Engineer: The target is a DUF2188 domain-containing protein, and the binder is an antibody Fv.

Target sequence: MSIFATITDLSSGEVIERLGPFESATEGRTACAKAAGAVLMWQRAGYSWEAKEGGRVYQVPRDTVLEPEQE

Starting design: VH: QVQLQQSGAEVKKPGESLKISCKGSGYSFTSYFIGWVRQMPGKGLEWMGIIYPRTSKTRYSPSFQGQVTISADKSISTAYMQWSSLKASDTAMYYCARQGEYGLPSRSSDDDDGGIIWGQGTMVTVSS VL: DIQMTQSPSTLSASVGDRVTITCRASQSIDIDLAWYQQKPGKAPKLLIYQSSILQSGVPSRFSGSESGTEFTLTISSLQPDDFATYYCQQLYDFPFTFGQGTKLEIK

The two are predicted to dock like this:
Amino acid sequence: MSIFATITDLSSGEVIERLGPFESATEGRTACAKAAGAVLMWQRAGYSWEAKEGGRVYQVPRDTVLEPEQE
Amino acid sequence: QVQLQQSGAEVKKPGESLKISCKGSGYSFTSYFIGWVRQMPGKGLEWMGIIYPRTSKTRYSPSFQGQVTISADKSISTAYMQWSSLKASDTAMYYCARQGEYGLPSRSSDDDDGGIIWGQGTMVTVSS
Amino acid sequence: DIQMTQSPSTLSASVGDRVTITCRASQSIDIDLAWYQQKPGKAPKLLIYQSSILQSGVPSRFSGSESGTEFTLTISSLQPDDFATYYCQQLYDFPFTFGQGTKLEIK
């Protein structure tokens, strides 16, 4: 499964950059922190992780590894 | 050298207030979370909450929400935990820990200590 | 909240034994799990982060692995210095919950 992170300008809503591919949401969130130069305080936002820092919004799709009961 | 230095042990009576401290040195204090962990005598570790000193944003474990206040003064690289009215059941060791995302610092050094560094602990004893 | 169920609660073993300690997450946590060692009167010490990455300075007899929501800490040949209590912690989502701990006693 390929995961891509999205960096969006908070004020304009424009996509600044996409990062990836990643094998997991953990890799994606780590790459976003590197891009931000800061730790990011992630929250769930639907099916994605979301963090806001320095006038930017960072979004990473949640890991699609399914819980056992979904089988 | 990266260190978290915690304030000294406290002996208090029920109903008293308390503020304990955690001072970071040897790193950029505003670049990492500071988390707090309780360990009651003879018991396991309990995660209490976290603060991002850059923004003062906090998250609490539901078990501790409304029971304590976590704060930070980034100008002196110090995080705090406060009780407004201590109970005997607050008797425990309290640790602060520097936390990065998923154990890593934001600046992506693969040779960092997973971003996690522990303070030495502050023993709080609350008794009549 | 994500519950971390750690087993066994107590483990007795001899020097030289291979031992395993398990944590099971109540939901997917990717690989966002840390293992700690704690000796009496001391702060916890990080052993492993991201489920399998060995912390600098930790002996290579310690290793971590995962399968689905089950995470395992292994000590390949137990040494006298390894008696301690071991904890897992998930770092996937707030609150960052710990397992209940495993006390490793060396005979």

Where is the site?

Analyst: It spans a target helix bearing T26 and R29, a loop from V39 to W42, and strand residues R44, W49 and E53. The heavy chain mainly covers the loop, while the light chain meets the helix, R44 and W49. All structures and effects on binding here are computed predictions, not measurements. Numbering is sequential along each chain, and residues not marked heavy or light are the target's.

Engineer: What would you anticipate from heavy S31->V/K57->W?

Analyst: A large predicted decline. In the starting design, heavy S31 grazes V39 and heavy K57 rests on M41. The variant has no reliable placement, so the contacts cannot show which larger side chain is at fault.

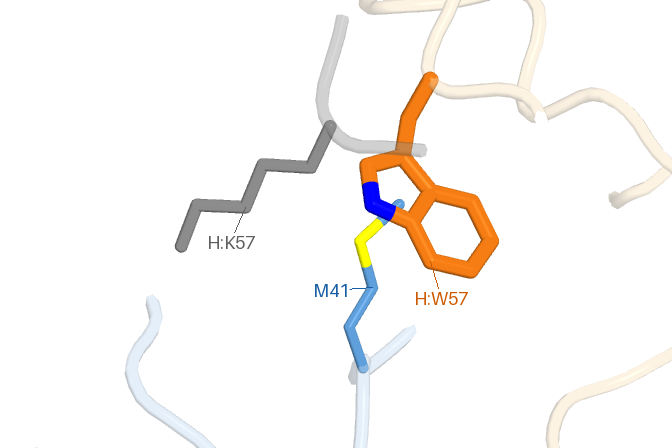
Heavy K57->W beside target M41, with the old side chain gray, the new one orange and the target blue. These views use one predicted model apiece and draw its polar contacts as dashes; the discussion ignores those that don't recur across predictions.

Engineer: Does heavy I50->V/Y102->S lose or gain affinity?

Analyst: It is predicted to lose a great deal. Heavy Y102 hydrogen-bonds to R29 and lies against R29 and W42, while heavy I50 only brushes M41. Serine may be too small to fill the tyrosine's space, but the swaps come together and the new binding geometry is uncertain.

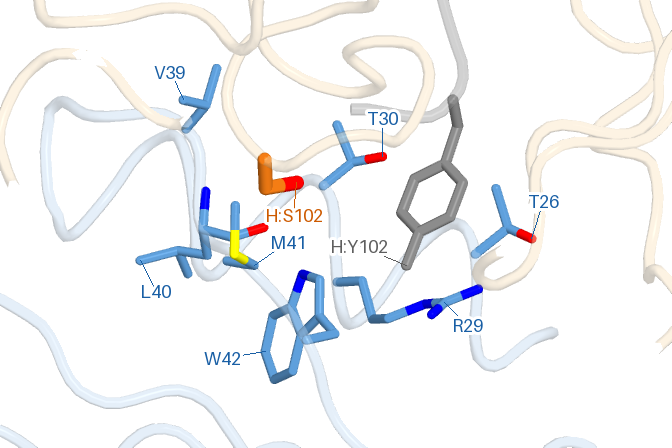
Heavy Y102->S laid onto the earlier pose, near target R29 and W42.

Engineer: Is heavy F33->N/S106->N expected to increase affinity?

Analyst: No, a large decrease is expected. Heavy F33 covers V39 and M41, whereas heavy S106 hardly reaches V39. No dependable pose emerges, though a polar amide plausibly makes a poor substitute for a ring on that hydrophobic pair.

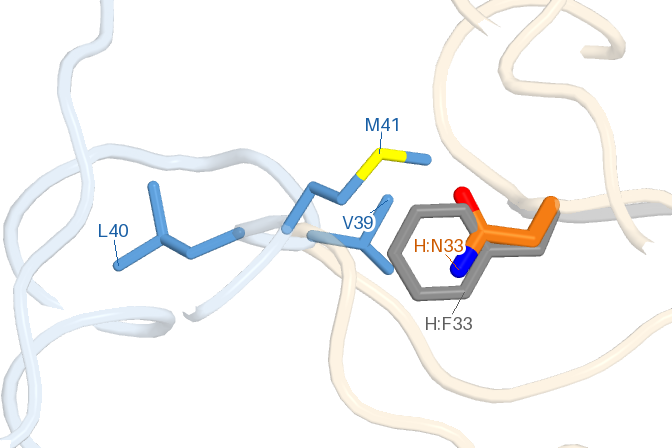
Heavy F33->N laid onto the earlier pose, beside target V39, L40 and M41.

Engineer: Would heavy R54->Y/light D30->P/light Y92->R bind better or worse?

Analyst: Far worse, by prediction. Heavy R54 forms a salt bridge with E53, light D30 hydrogen-bonds to T26, and light Y92 leans on W49 while its backbone bonds to R29. The swaps remove the charge, acceptor and ring involved, and the variant cannot be placed confidently.

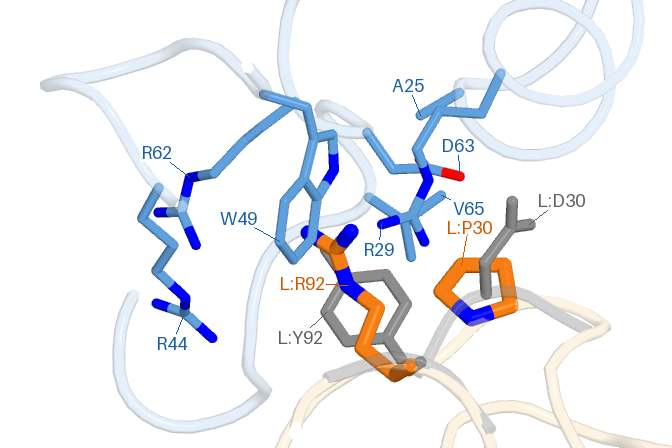
Light Y92->R and light D30->P overlaid on the earlier pose, near target R29, W49 and D63.

Engineer: Say we make light D30->N/Y92->F. Gain, loss or no real change?

Analyst: A large predicted loss. Asparagine would remove the like-charge pairing of light D30 with D63, and phenylalanine keeps a ring for W49. Yet no trustworthy pose results, and the old contacts don't explain so steep a drop.

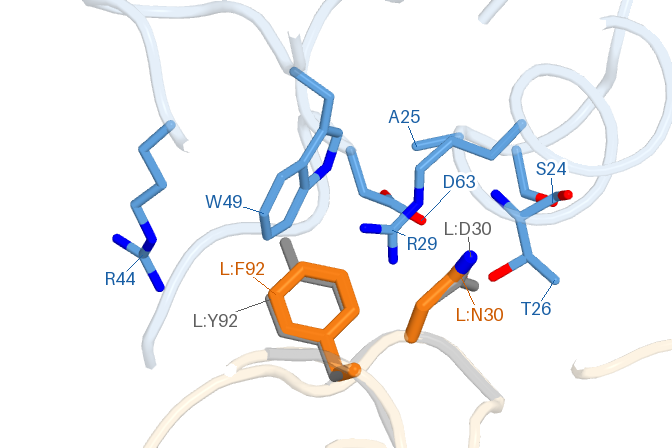
Light D30->N/Y92->F overlaid on the earlier pose, near target T26, W49 and D63.

Engineer: What outcome do you expect for heavy E101->L/light D32->Y/light Y92->R?

Analyst: A steep computed decline, so the start remains the working design. Heavy E101 hydrogen-bonds to W42, and light D32 bonds to T26 and pairs with R29. Removing two acids and adding an arginine near R29 may be electrostatically unfavorable, but the variant's position is unresolved.

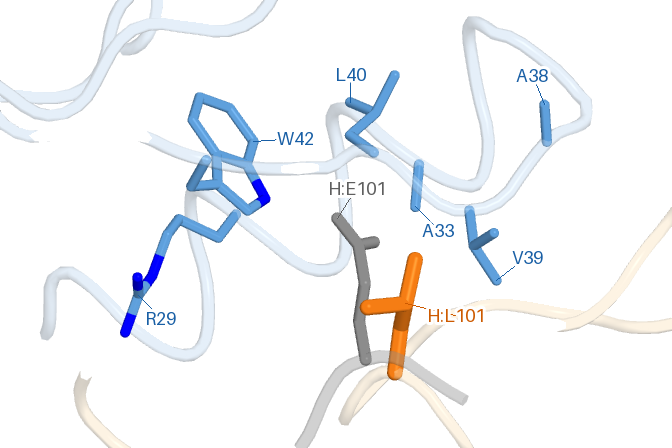
Heavy E101->L laid onto the earlier pose, among target R29, V39, L40 and W42.

Engineer: Does heavy Y52->K/L104->Y gain or lose affinity?

Analyst: It gains greatly in predicted affinity and becomes the working design. Heavy K52 keeps the tyrosine's hydrogen bond to the V39 backbone and adds a salt bridge with E53. Heavy Y104 settles on T30, which leucine only skimmed. Hydrogen bonds also appear from heavy S31 and heavy Y102 to the backbones of V39 and W42, respectively. Both charge pairing and broader helix coverage may contribute.

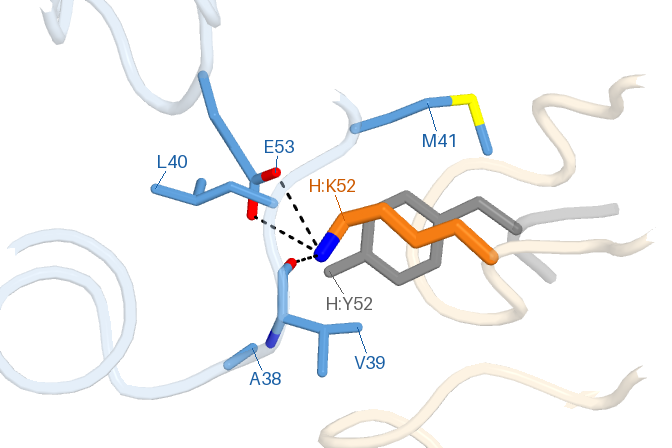
Heavy Y52->K with target V39 and E53.

Engineer: Should heavy K57->E/Q99->G/Y102->L raise affinity?

Analyst: Yes, an increase is expected, and all three swaps carry forward. Heavy E57 still lies on M41, heavy G99 gives up a faint touch on V39, and heavy L102 trades the tyrosine's R29 and W42 contacts for a brush with T30. Heavy K52 now presses on V39, but heavy S31 loses its bond there. These contacts don't readily explain the gain.

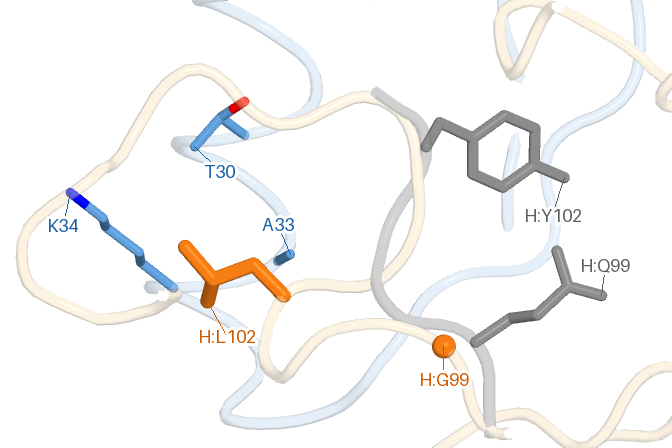
Heavy Y102->L/Q99->G near target T30, A33 and K34, with the old binder laid onto the new pose.

Engineer: If I order heavy S106->N/light D32->E, is binding better or worse?

Analyst: Neither; it is predicted to be about the same, so the working design stands. Light E32 keeps the aspartate's T26 contacts and makes a salt bridge to R29 that the working design now lacks. Heavy position 106 has no steady contact either way. An extra ion pair need not bring a net benefit.

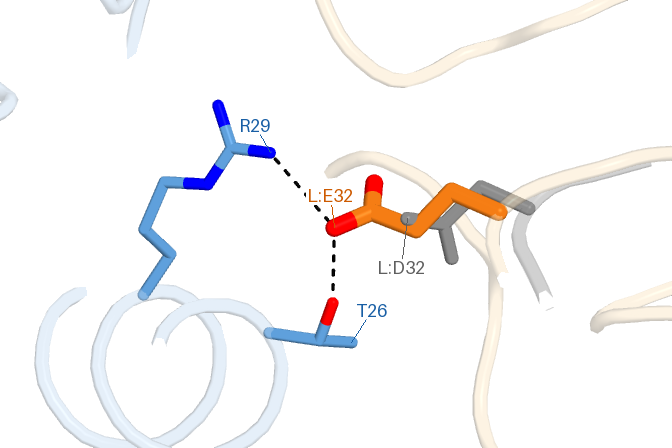
Light D32->E with target T26 and R29.

Engineer: Suppose we introduce heavy S31->P/R59->K. Gain, loss or neither?

Analyst: A large modelled loss. Heavy K59 still touches M41 but lacks arginine's hydrogen bond to the W42 backbone, perhaps because lysine is shorter and has fewer donors. Heavy P31 gains a backbone bond to V39, although proline could also strain its own loop, so the blame is unsettled.

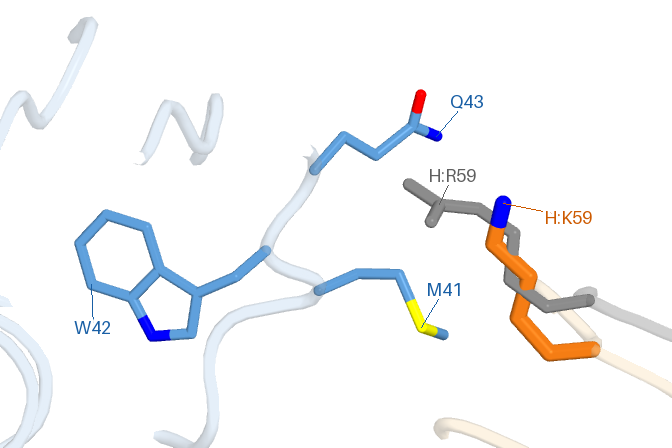
Heavy R59->K beside target M41, W42 and Q43.

Engineer: What would you anticipate for heavy G100->T/R107->P?

Analyst: A predicted improvement, and both swaps join the working design. Heavy T100 sits against V39, which glycine scarcely reached, and heavy P107 lies on G37 and A38, where arginine had no stable contact. Heavy S31 regains its V39 bond and heavy E101 closes on V39 and W42, while heavy F33 leaves L40 and heavy E57 leaves M41. Compact side chains seem to fit this stretch of loop.

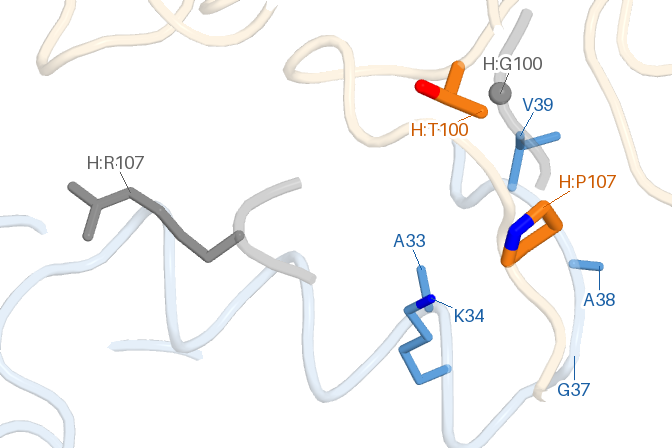
Heavy G100->T/R107->P near target G37, A38 and V39, with the old binder laid onto the new pose.

Engineer: Does heavy T58->M/P107->W lose or gain affinity?

Analyst: It loses predicted affinity. Heavy W107 contacts A33 and K34 instead of G37 and A38, and a backbone hydrogen bond from heavy S106 to K34 disappears. Heavy position 58 stays marginal to M41. Proline's rigidity may help shape the binder's loop.

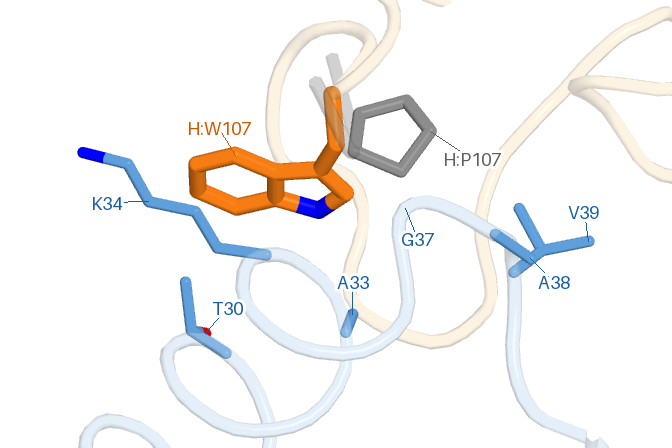
Heavy P107->W with target A33, K34, G37 and A38.

Engineer: Is heavy F33->N/heavy G99->V/light D93->P expected to strengthen binding?

Analyst: No, a large decrease is expected. The swaps remove the ring over V39 and M41 and the acid paired with R44, while adding bulk near V39. The variant has no reliable pose, and their effects cannot be separated.

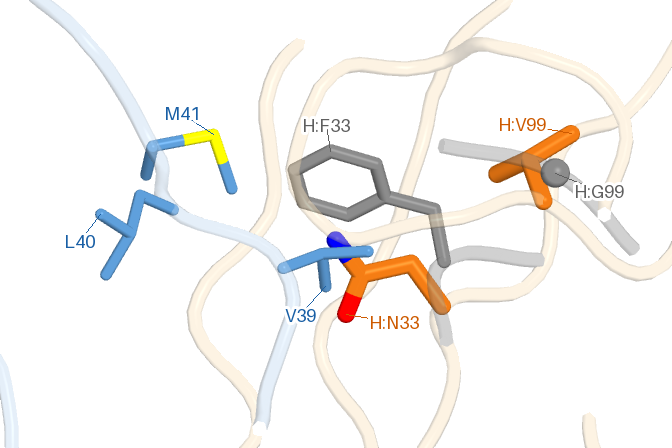
Heavy F33->N/G99->V laid onto the earlier pose, beside target V39, L40 and M41.

Engineer: Would heavy S108->G/light D93->N bind better or worse?

Analyst: Worse, by prediction. Light N93 stays on W49 but, being neutral, forfeits the salt bridge to R44. Heavy G108 grazes K34 as serine did, yet heavy S106 loses its bond there. Either the missing charge or a looser loop could be responsible.

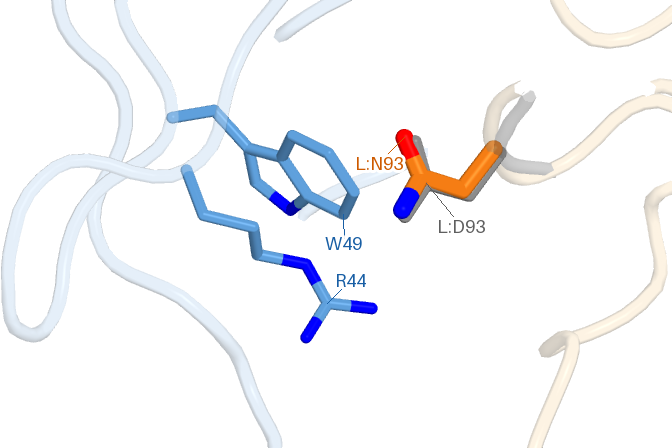
Light D93->N with target R44 and W49.

Engineer: Say we make heavy Y32->K/F33->S. Gain, loss or no real change?

Analyst: A large predicted loss. Heavy S33 keeps contact with V39 but no longer spans to M41, and heavy position 32 remains peripheral. Heavy S31 and heavy T100 lose their V39 contacts, and heavy E101 its bond to the L40 backbone. Heavy K52 and heavy E57 move onto M41, apparently without making up for the ring.

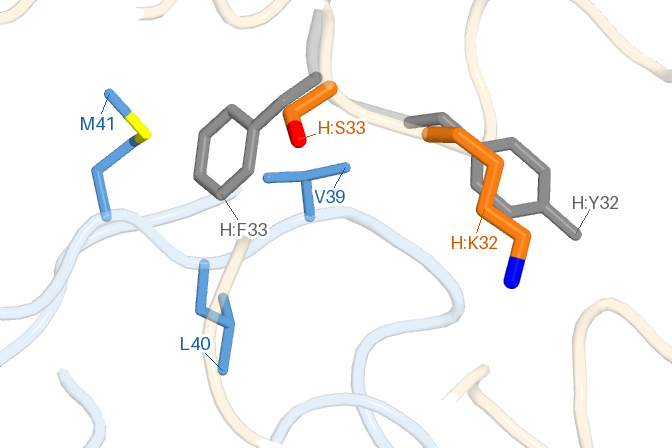
Heavy Y32->K/F33->S beside target V39, L40 and M41.

Engineer: What do you anticipate from heavy Y32->L/K52->Y/P107->Q?

Analyst: A large computed decline. Heavy Y52 touches V39 but has neither lysine's backbone bond there nor its E53 salt bridge. Heavy Q107 leaves G37 and A38 for K34, heavy position 32 still only skims V39, and heavy E101 loosens from V39 and L40. New light-chain bonds to T26 and R29 apparently don't compensate.

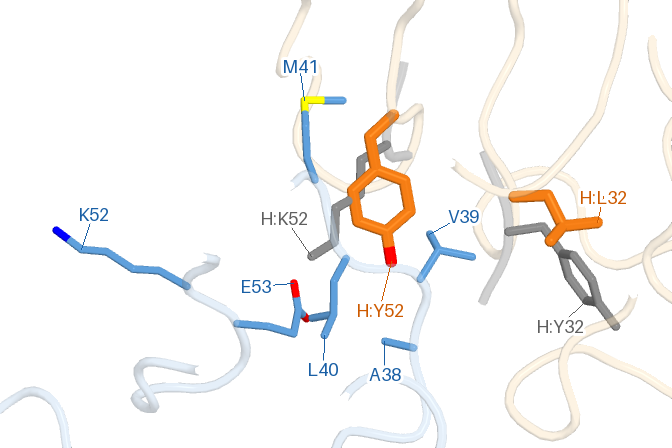
Heavy Y32->L/K52->Y near target V39 and E53.

Engineer: Does heavy T30->M/R59->L/P107->F gain or lose affinity?

Analyst: It is predicted to lose affinity. Heavy F107 spreads beyond proline's footprint onto A33, K34 and V39, but heavy S106 loses its K34 bond. Heavy L59 keeps M41 without bonding to the W42 backbone, and heavy position 30 hardly meets A38 either way. Wider coverage may not repay the lost hydrogen bonds.

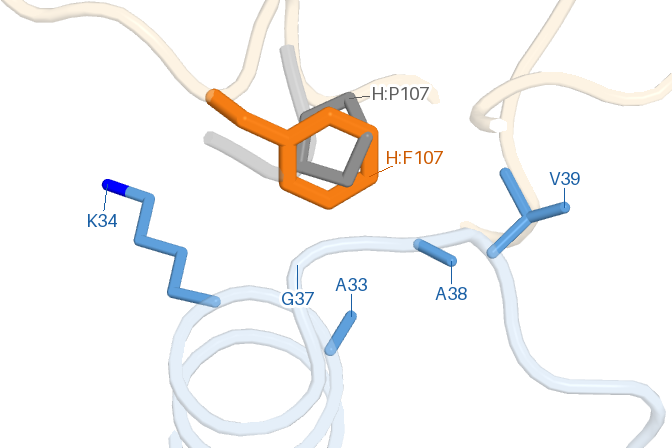
Heavy P107->F with target A33, K34, G37, A38 and V39.

Engineer: Which design is best overall?

Analyst: The one carrying heavy Y52->K/K57->E/Q99->G/G100->T/Y102->L/L104->Y/R107->P, with the light chain unchanged. It is predicted to bind far better than the start, with a confidently modelled interface.

Final design: VH: QVQLQQSGAEVKKPGESLKISCKGSGYSFTSYFIGWVRQMPGKGLEWMGIIKPRTSETRYSPSFQGQVTISADKSISTAYMQWSSLKASDTAMYYCARGTELGYPSPSSDDDDGGIIWGQGTMVTVSS VL: DIQMTQSPSTLSASVGDRVTITCRASQSIDIDLAWYQQKPGKAPKLLIYQSSILQSGVPSRFSGSESGTEFTLTISSLQPDDFATYYCQQLYDFPFTFGQGTKLEIK

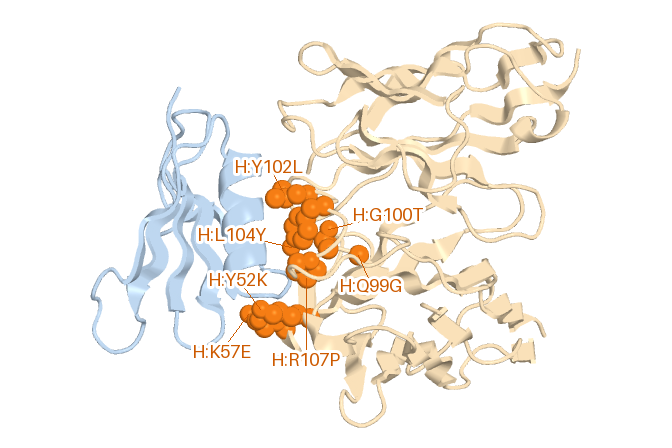
The final complex, target pale blue and binder pale orange, with side chains that differ from the start as orange spheres.

Engineer: What does this target want from a binder?

Analyst: The predictions favor hydrophobic cover on V39 and M41, from heavy F33, heavy T100 and light F94, surrounded by hydrogen bonds to the loop's backbone from heavy S31, heavy K52, heavy R59 and heavy E101. They favor positive heavy K52 and heavy R54 facing E53, and negative light D93 facing R44. Along the helix, the favored design has aromatic heavy Y104 on T30 and A33, and acceptors at light D30 and light D32 for T26. Compact heavy P107 covers G37 and A38, and light Y92 rests on W49.

They argue against small polar residues at heavy 33, replacing heavy R59 or heavy P107, and disturbing light D30, light Y92 or light D93. Since every variant combines swaps, each single-position preference remains an inference.